# Mutations in a minibinder against alkyl hydroperoxide reductase subunit C

The target was the alkyl hydroperoxide reductase subunit C / thiol specific antioxidant domain-containing protein from Bacillaceae.

Target sequence: MDFSLPQLSTNQTWQLSKEAAGRAVMLTFWTSWCPDSERDLAAKMPLAAHADQNKLQFVTVNVTGREGDVDLQAYLQKRGWDFLVLQDRGTALYDHFNCKGVPTTVLLNNRHEQTAQFGEQAKLPDILAELASLID

Starting binder sequence: HSHMTYEERRRLGMRAAKALMDMLEKIFDELEEHPGYSLRTLEKLYRLLKSFVENLLDAYSDVLEEGFMRRFRREFERRMDRVFRAARQ

All structures and binding effects described here were predicted by computation, and experiments might show something different.

## Leu31 to Lys and Leu48 to Tyr

With Leu31 to Lys and Leu48 to Tyr in place, the binder was predicted to fall far short of the starting sequence, which remained the parent. The two leucines had rested on nonpolar target residues, Leu31 on Pro125 and Leu48 on Leu128 and Ala132. The candidate could not be placed reliably on the target. Either the new charge or the larger ring may have been responsible.

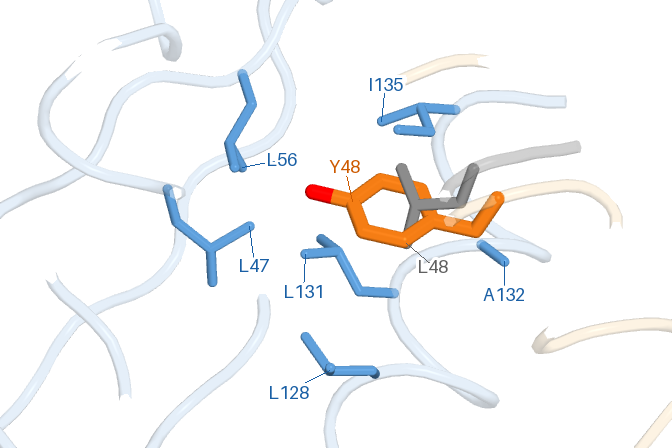
Leu48 to Tyr is shown with the old side chain in gray, the new one in orange and target residues, including Leu128, Leu131 and Ala132, in blue. The close-ups each come from a single predicted structure, whose polar contacts are dashed; the text follows the consensus of the predictions, so the two can differ.

## Glu30 to Asp

In predicted binding, the Glu30 to Asp candidate was essentially unchanged, and the parent sequence was kept. Glu30, in the binder's first helix, had lain against target Lys123 and Pro125. The shorter aspartate kept the charge but reached only the proline, suggesting that the lysine contact contributed little.

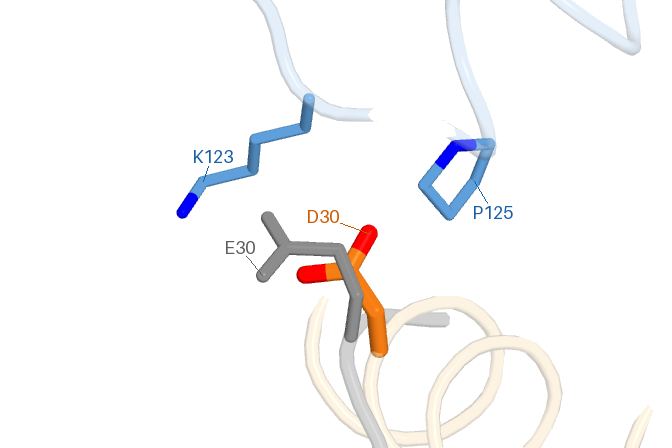
Glu30 to Asp is shown beside target Lys123 and Pro125.

## Phe52 to Asn

When Phe52 to Asn was introduced, the modelled complex was about as tight as before, and the mutation was not retained. Phe52, in the binder's second helix, had leaned on target Leu47 and His50. Asparagine still touched both and formed hydrogen bonds to their backbone, which may have compensated for the loss of the aromatic ring.

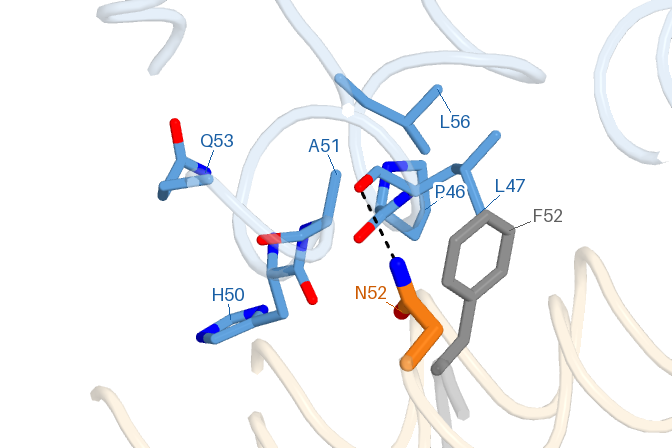
Phe52 to Asn is shown with target residues including Pro46, Leu47, His50 and Ala51.

## Leu45 to Gln and Leu56 to Phe

Carrying Leu45 to Gln and Leu56 to Phe, the binder was predicted to bind far worse than the parent sequence, and both mutations were dropped. Binder Leu45 had met target Leu128, and binder Leu56 had met target His50. No dependable bound arrangement emerged for the candidate. A polar amide facing a leucine and extra bulk beside the histidine were both plausible causes.

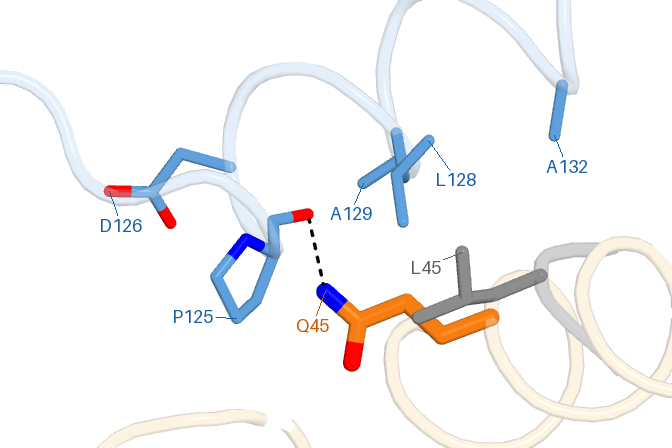
Leu45 to Gln is shown with target residues including Pro125, Leu128 and Ala129.

## Ile27 to Tyr

With Ile27 to Tyr in place, the binder was predicted to underperform the parent sequence by a wide margin, and the mutation was discarded. Ile27, in the first helix, had contacted target Leu124. Tyrosine also reached target Leu47, Pro125 and Leu128, but binder Phe52 lost its contact with target His50. The large ring may have disturbed the seating of the helices, so that touching more residues gave a poorer fit.

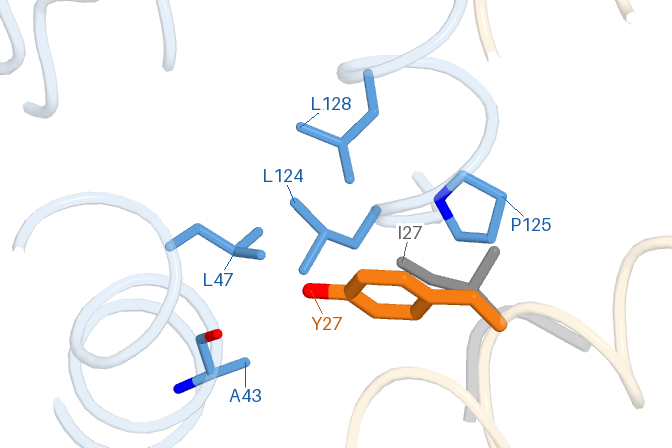
Ile27 to Tyr is shown among target Ala43, Leu47, Leu124, Pro125 and Leu128.

## Leu31 to Phe and Thr41 to Phe

In computed binding, the candidate combining Leu31 to Phe and Thr41 to Phe was severely impaired, and the parent sequence stood. Binder Leu31 had sat against target Pro125, while binder Thr41 had only grazed target Ala129. Two aromatic rings may have overfilled this region, although the candidate's placement was too uncertain to show it.

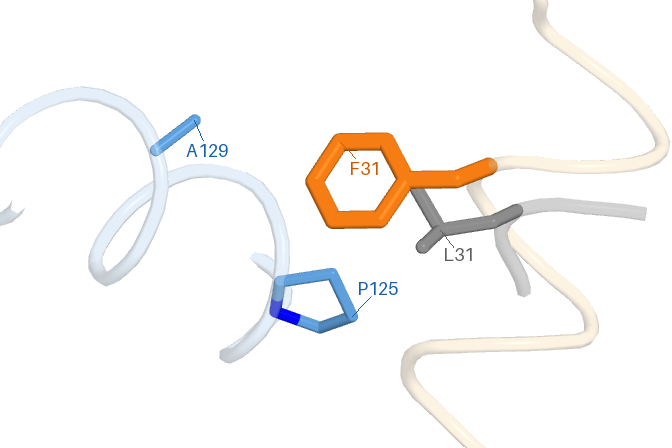
Leu31 to Phe is shown near target Pro125 and Ala129.

## Leu49 to Arg and Leu56 to Val

When Leu49 to Arg and Leu56 to Val were introduced, the predicted complex was much weaker, and neither was kept. Binder Leu49 had brushed target Leu128, whereas arginine found no lasting partner. Val56 still met target His50.

The whole binder shifted. Its Lys44 gained a contact with target Ala129 and a salt bridge to Glu130, and its Leu45 reached target Pro125. However, its Tyr37 lost a hydrogen bond to target Asp126, and its Phe52 left target His50. The new contacts apparently did not repay the disruption, which could not be assigned to either mutation alone.

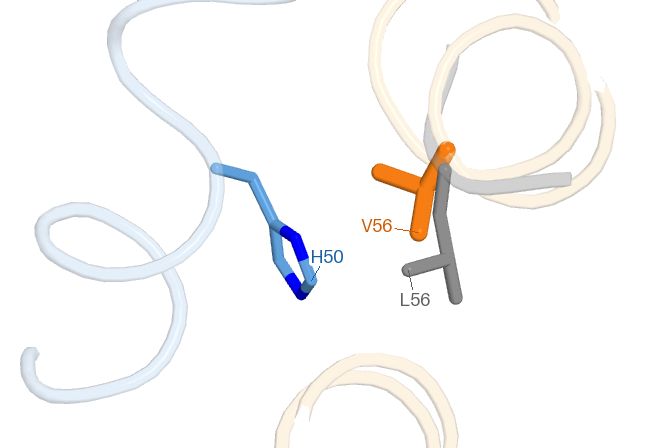
Leu56 to Val is shown beside target His50, with the old binder laid onto the new pose.

## Lys44 to Arg and Leu45 to Gly

Carrying Lys44 to Arg and Leu45 to Gly, the binder was expected to bind far worse than the parent sequence, and the pair was set aside. Arginine turned the contact between binder Lys44 and target Asp136 into a salt bridge, while glycine gave up the contact with target Leu128. Glycine removes nonpolar surface and tends to destabilize helices, making it the likelier cause, though it was not tested alone.

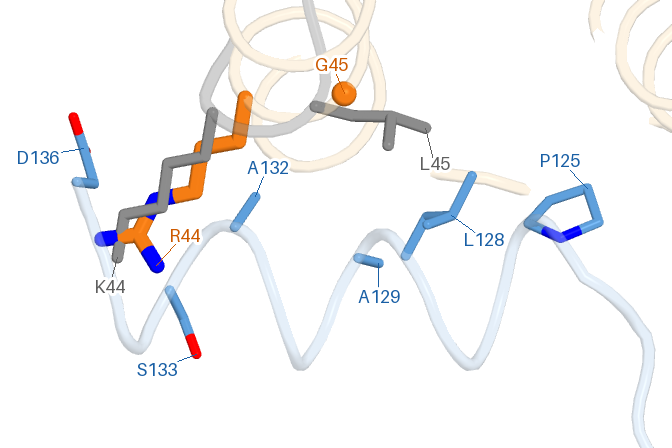
Lys44 to Arg and Leu45 to Gly are shown with target residues including Leu128, Ala132 and Asp136.

## Met4 to Leu and Glu30 to Gln

With Met4 to Leu and Glu30 to Gln in place, the binder was predicted to outbind the parent sequence, and both mutations were carried forward. Position 4, in a binder loop, had no persistent target contact before or after. Gln30 kept the contact with target Pro125 and lost that with Lys123, as aspartate had. Removing the negative charge may have helped, but these contacts did not explain the gain or reveal which mutation supplied it.

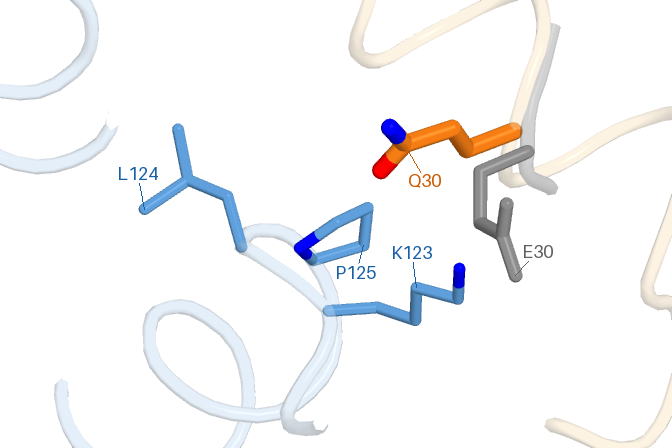
Glu30 to Gln is shown beside target Lys123, Leu124 and Pro125.

## Phe52 to Ile

In predicted binding, the Phe52 to Ile candidate was improved, and it became the parent sequence. Phenylalanine had touched target Leu47, His50 and Ala51; isoleucine kept the first two and exchanged Ala51 for Pro46. Binder Met23 replaced Ala19 against target Pro46, binder Tyr37 lost a hydrogen bond to the backbone of target Asp126, and binder Lys44 left target Asp136. Since asparagine had only matched phenylalanine, the site seemed to prefer a side chain both compact and nonpolar.

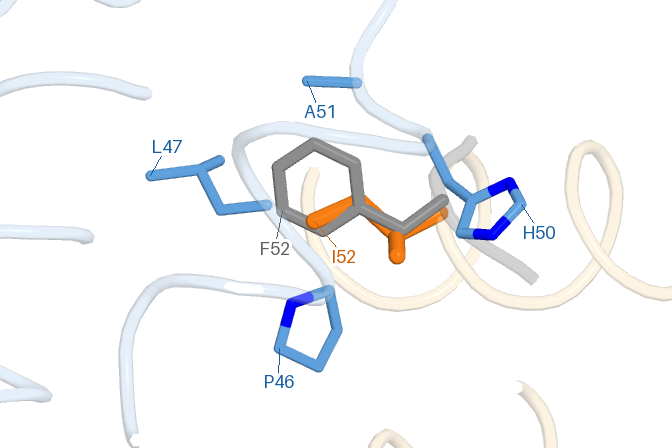
Phe52 to Ile is shown with target Pro46, Leu47, His50 and Ala51.

## Met23 to Thr and Ile27 to Val

When Met23 to Thr and Ile27 to Val were introduced, the modelled complex was tighter, and both entered the parent sequence. Met23 had rested on target Pro46, whereas threonine lay against Ala43 and Leu47 and formed a hydrogen bond to the Ala43 backbone. Val27 kept target Leu124 but released Pro125. Binder Ala19 regained target Pro46 and binder Leu45 reached target Ala129, while binder Leu48 lost target Leu128.

Smaller side chains and a new hydrogen bond may have seated the first helix better. That reading agreed with the poor result for tyrosine at position 27, although the credit belonged to the pair.

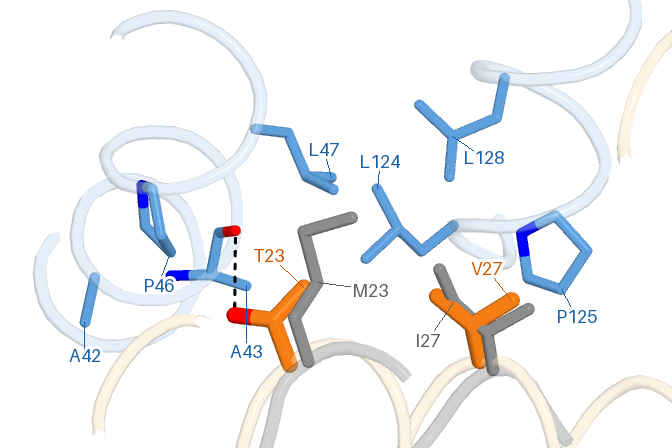
Met23 to Thr and Ile27 to Val are shown with target residues including Ala43, Pro46, Leu47 and Leu124.

## Leu49 to Phe

Carrying Leu49 to Phe, the binder was predicted to bind much like the parent sequence, which was retained. Leu49 had only skimmed target Leu47 and Leu128, and phenylalanine made fuller contact with Leu128. Binder Gln30, however, lost a hydrogen bond to the backbone of target Leu124, possibly cancelling any benefit.

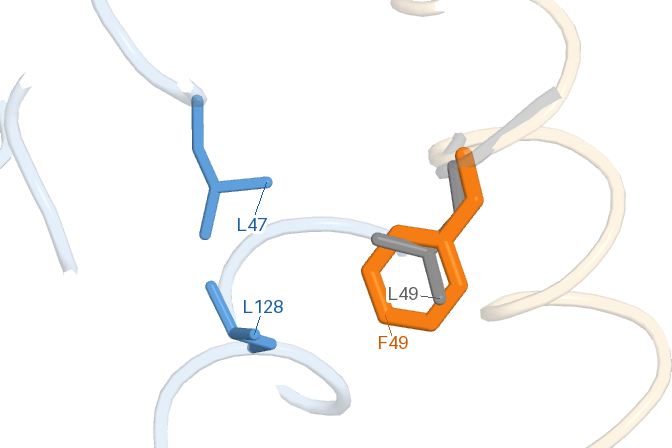
Leu49 to Phe is shown near target Leu47 and Leu128.

## Leu31 to Gln and Thr41 to Gln

With Leu31 to Gln and Thr41 to Gln in place, the binder was expected to underperform the parent sequence, and neither was adopted. Gln31 still touched target Pro125, while Gln41 lost threonine's marginal contact with target Ala129. Among several nearby rearrangements, binder Val27 gained target Pro125, binder Tyr37 moved from that proline to Ala129, and binder Gln30 lost its hydrogen bond to target Leu124. An amide may have been a poorer partner than leucine for the proline ring, though the two mutations were not separated.

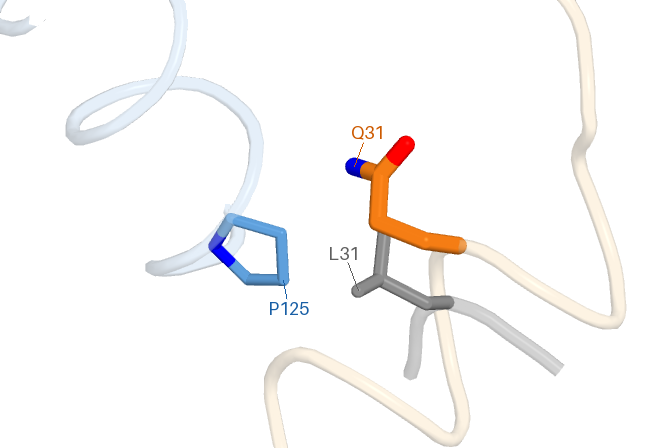
Leu31 to Gln is shown beside target Pro125.

## Gly13 to Ala and Leu48 to Phe

In computed binding, the candidate with Gly13 to Ala and Leu48 to Phe was about unchanged, and it was not carried forward. Binder position 13 made no steady contact in either form. Phe48 extended leucine's contact with target Ala132 to Leu131 and Ile135, while binder Leu45 lost target Ala129. There appeared to be room for a ring here, but no evident reward.

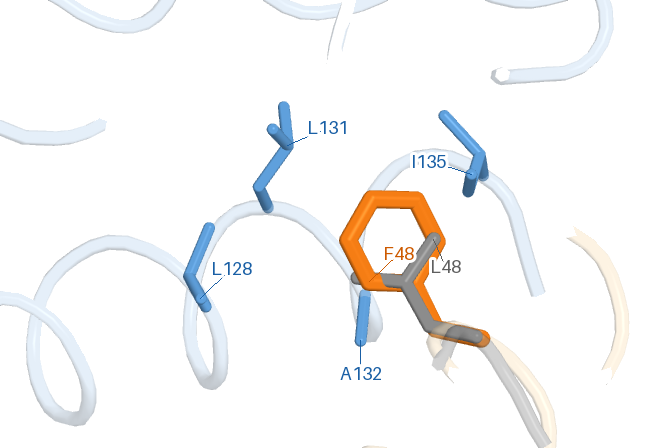
Leu48 to Phe is shown with target Leu128, Leu131, Ala132 and Ile135.

## Glu75 to His

When Glu75 to His was introduced, the predicted complex was scarcely different in strength, and the parent sequence stayed. Neither side chain engaged the target from this site in the binder's third helix, consistent with the neutral result. Binder Leu48 gained a contact with target Ile135, to no apparent advantage.

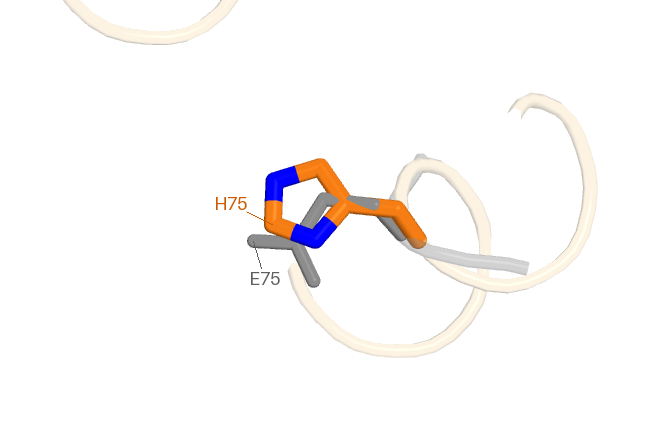
Glu75 to His is shown with no target residue near enough to be drawn.

## Leu31 to Lys

Carrying Leu31 to Lys alone, the binder was predicted to bind worse than the parent sequence, and the mutation was rejected. Lysine abandoned target Pro125. Binder Val27 and Tyr37 made new contacts with that proline and binder Lys44 reached target Asp136, while binder Leu45 lost target Ala129.

This single mutation supported the inference that leucine supplied useful nonpolar cover for the proline. The loss was smaller than when Leu48 to Tyr accompanied it, but the parent sequence had also changed, so tyrosine could not simply be blamed for the difference.

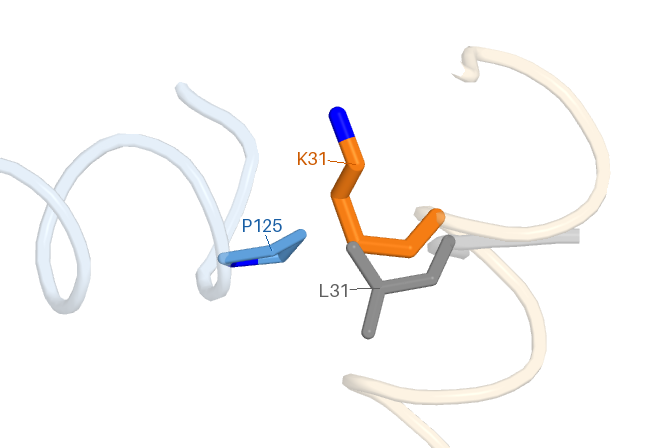
Leu31 to Lys is shown near target Pro125.

## Leu48 to Phe and Ala59 to Lys

With Leu48 to Phe and Ala59 to Lys in place, the binder was predicted roughly to match the parent sequence, and neither was kept. Phe48 again added target Leu131 and Ile135 to the contact with Ala132. Lys59, in the second helix, just reached target His50, where alanine had made no lasting contact. Once more, a broader footprint brought no clear gain.

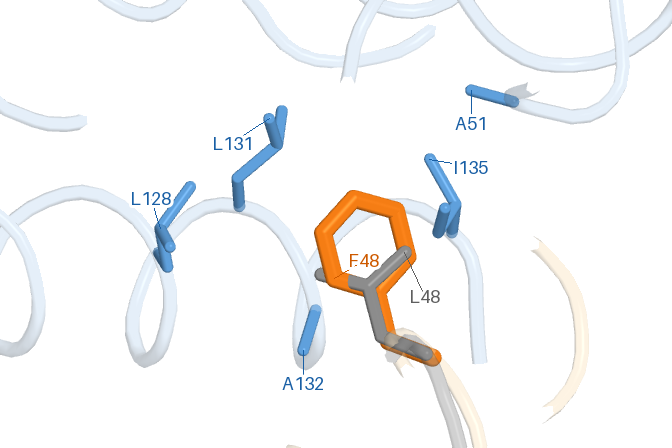
Leu48 to Phe is shown among target residues including Leu131, Ala132 and Ile135.

## Ala59 to Lys

In modelled binding, the Ala59 to Lys candidate was essentially unchanged, and the parent sequence was kept. Lysine again only grazed target His50. Its neutrality alone suggested that Leu48 to Phe had also been close to neutral in the preceding pair.

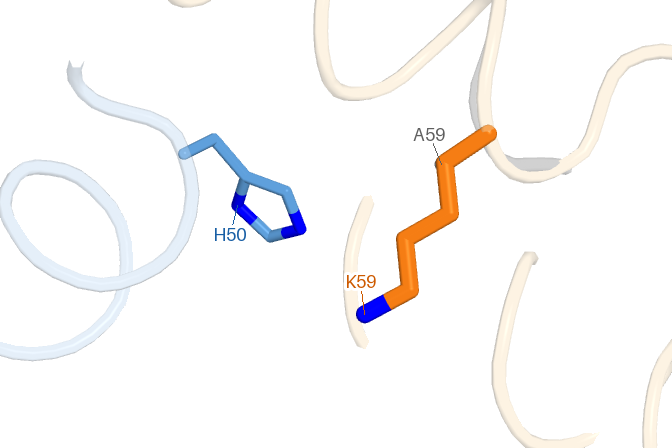
Ala59 to Lys is shown beside target His50.

## The resulting binder and the target's preferences

The best design overall carried Met4 to Leu, Met23 to Thr, Ile27 to Val, Glu30 to Gln and Phe52 to Ile. It was predicted to bind far better than the starting sequence, and its interface was modelled with confidence.

Final binder sequence: HSHLTYEERRRLGMRAAKALMDTLEKVFDQLEEHPGYSLRTLEKLYRLLKSIVENLLDAYSDVLEEGFMRRFRREFERRMDRVFRAARQ

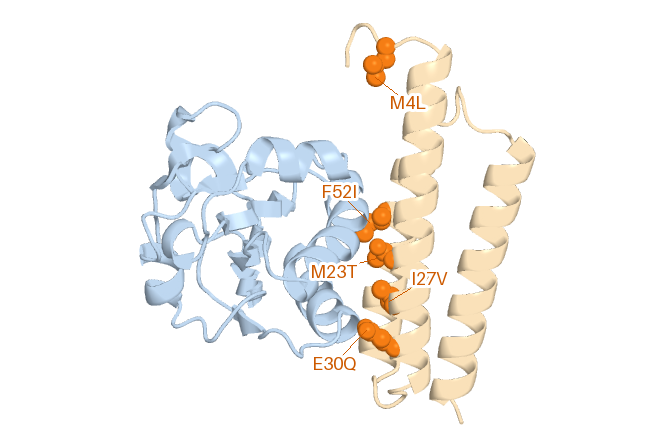
The whole final complex is shown with the target in pale blue, the binder in pale orange and side chains that differ from the start as orange spheres.

The predictions favored two binder helices presenting small to medium side chains to a largely nonpolar surface. On the first helix, Ala19 and Leu20 covered target Pro46, Val27 met target Leu124, and Leu31 covered target Pro125. On the second, Leu45 and Leu48 faced target Leu128, Ala129 and Ala132, while Ile52 and Leu56 served the patch around target Leu47 and His50. Single mutations gave the clearest support for aliphatic residues at binder positions 27, 31 and 52.

The favored design also placed polar groups where they had specific partners. Binder Thr23, Gln30 and Asn55 formed hydrogen bonds to the target backbone at Ala43, Leu124 and His50, respectively. Binder Tyr37 bonded to target Asp126, and binder Arg47 formed a salt bridge with target Asp136, although none of these bonds was tested in isolation.

The predictions disfavored tyrosine at binder position 27 and lysine at 31. Paired mutations also cautioned, less specifically, against glutamine or phenylalanine at 31 and 41, glutamine or glycine at 45, tyrosine at 48, arginine at 49 and replacement of Leu56. Phenylalanine at 48 or 49 was tolerated without benefit. Overall, the predictions favored compact nonpolar side chains and well-placed hydrogen bonds over added bulk.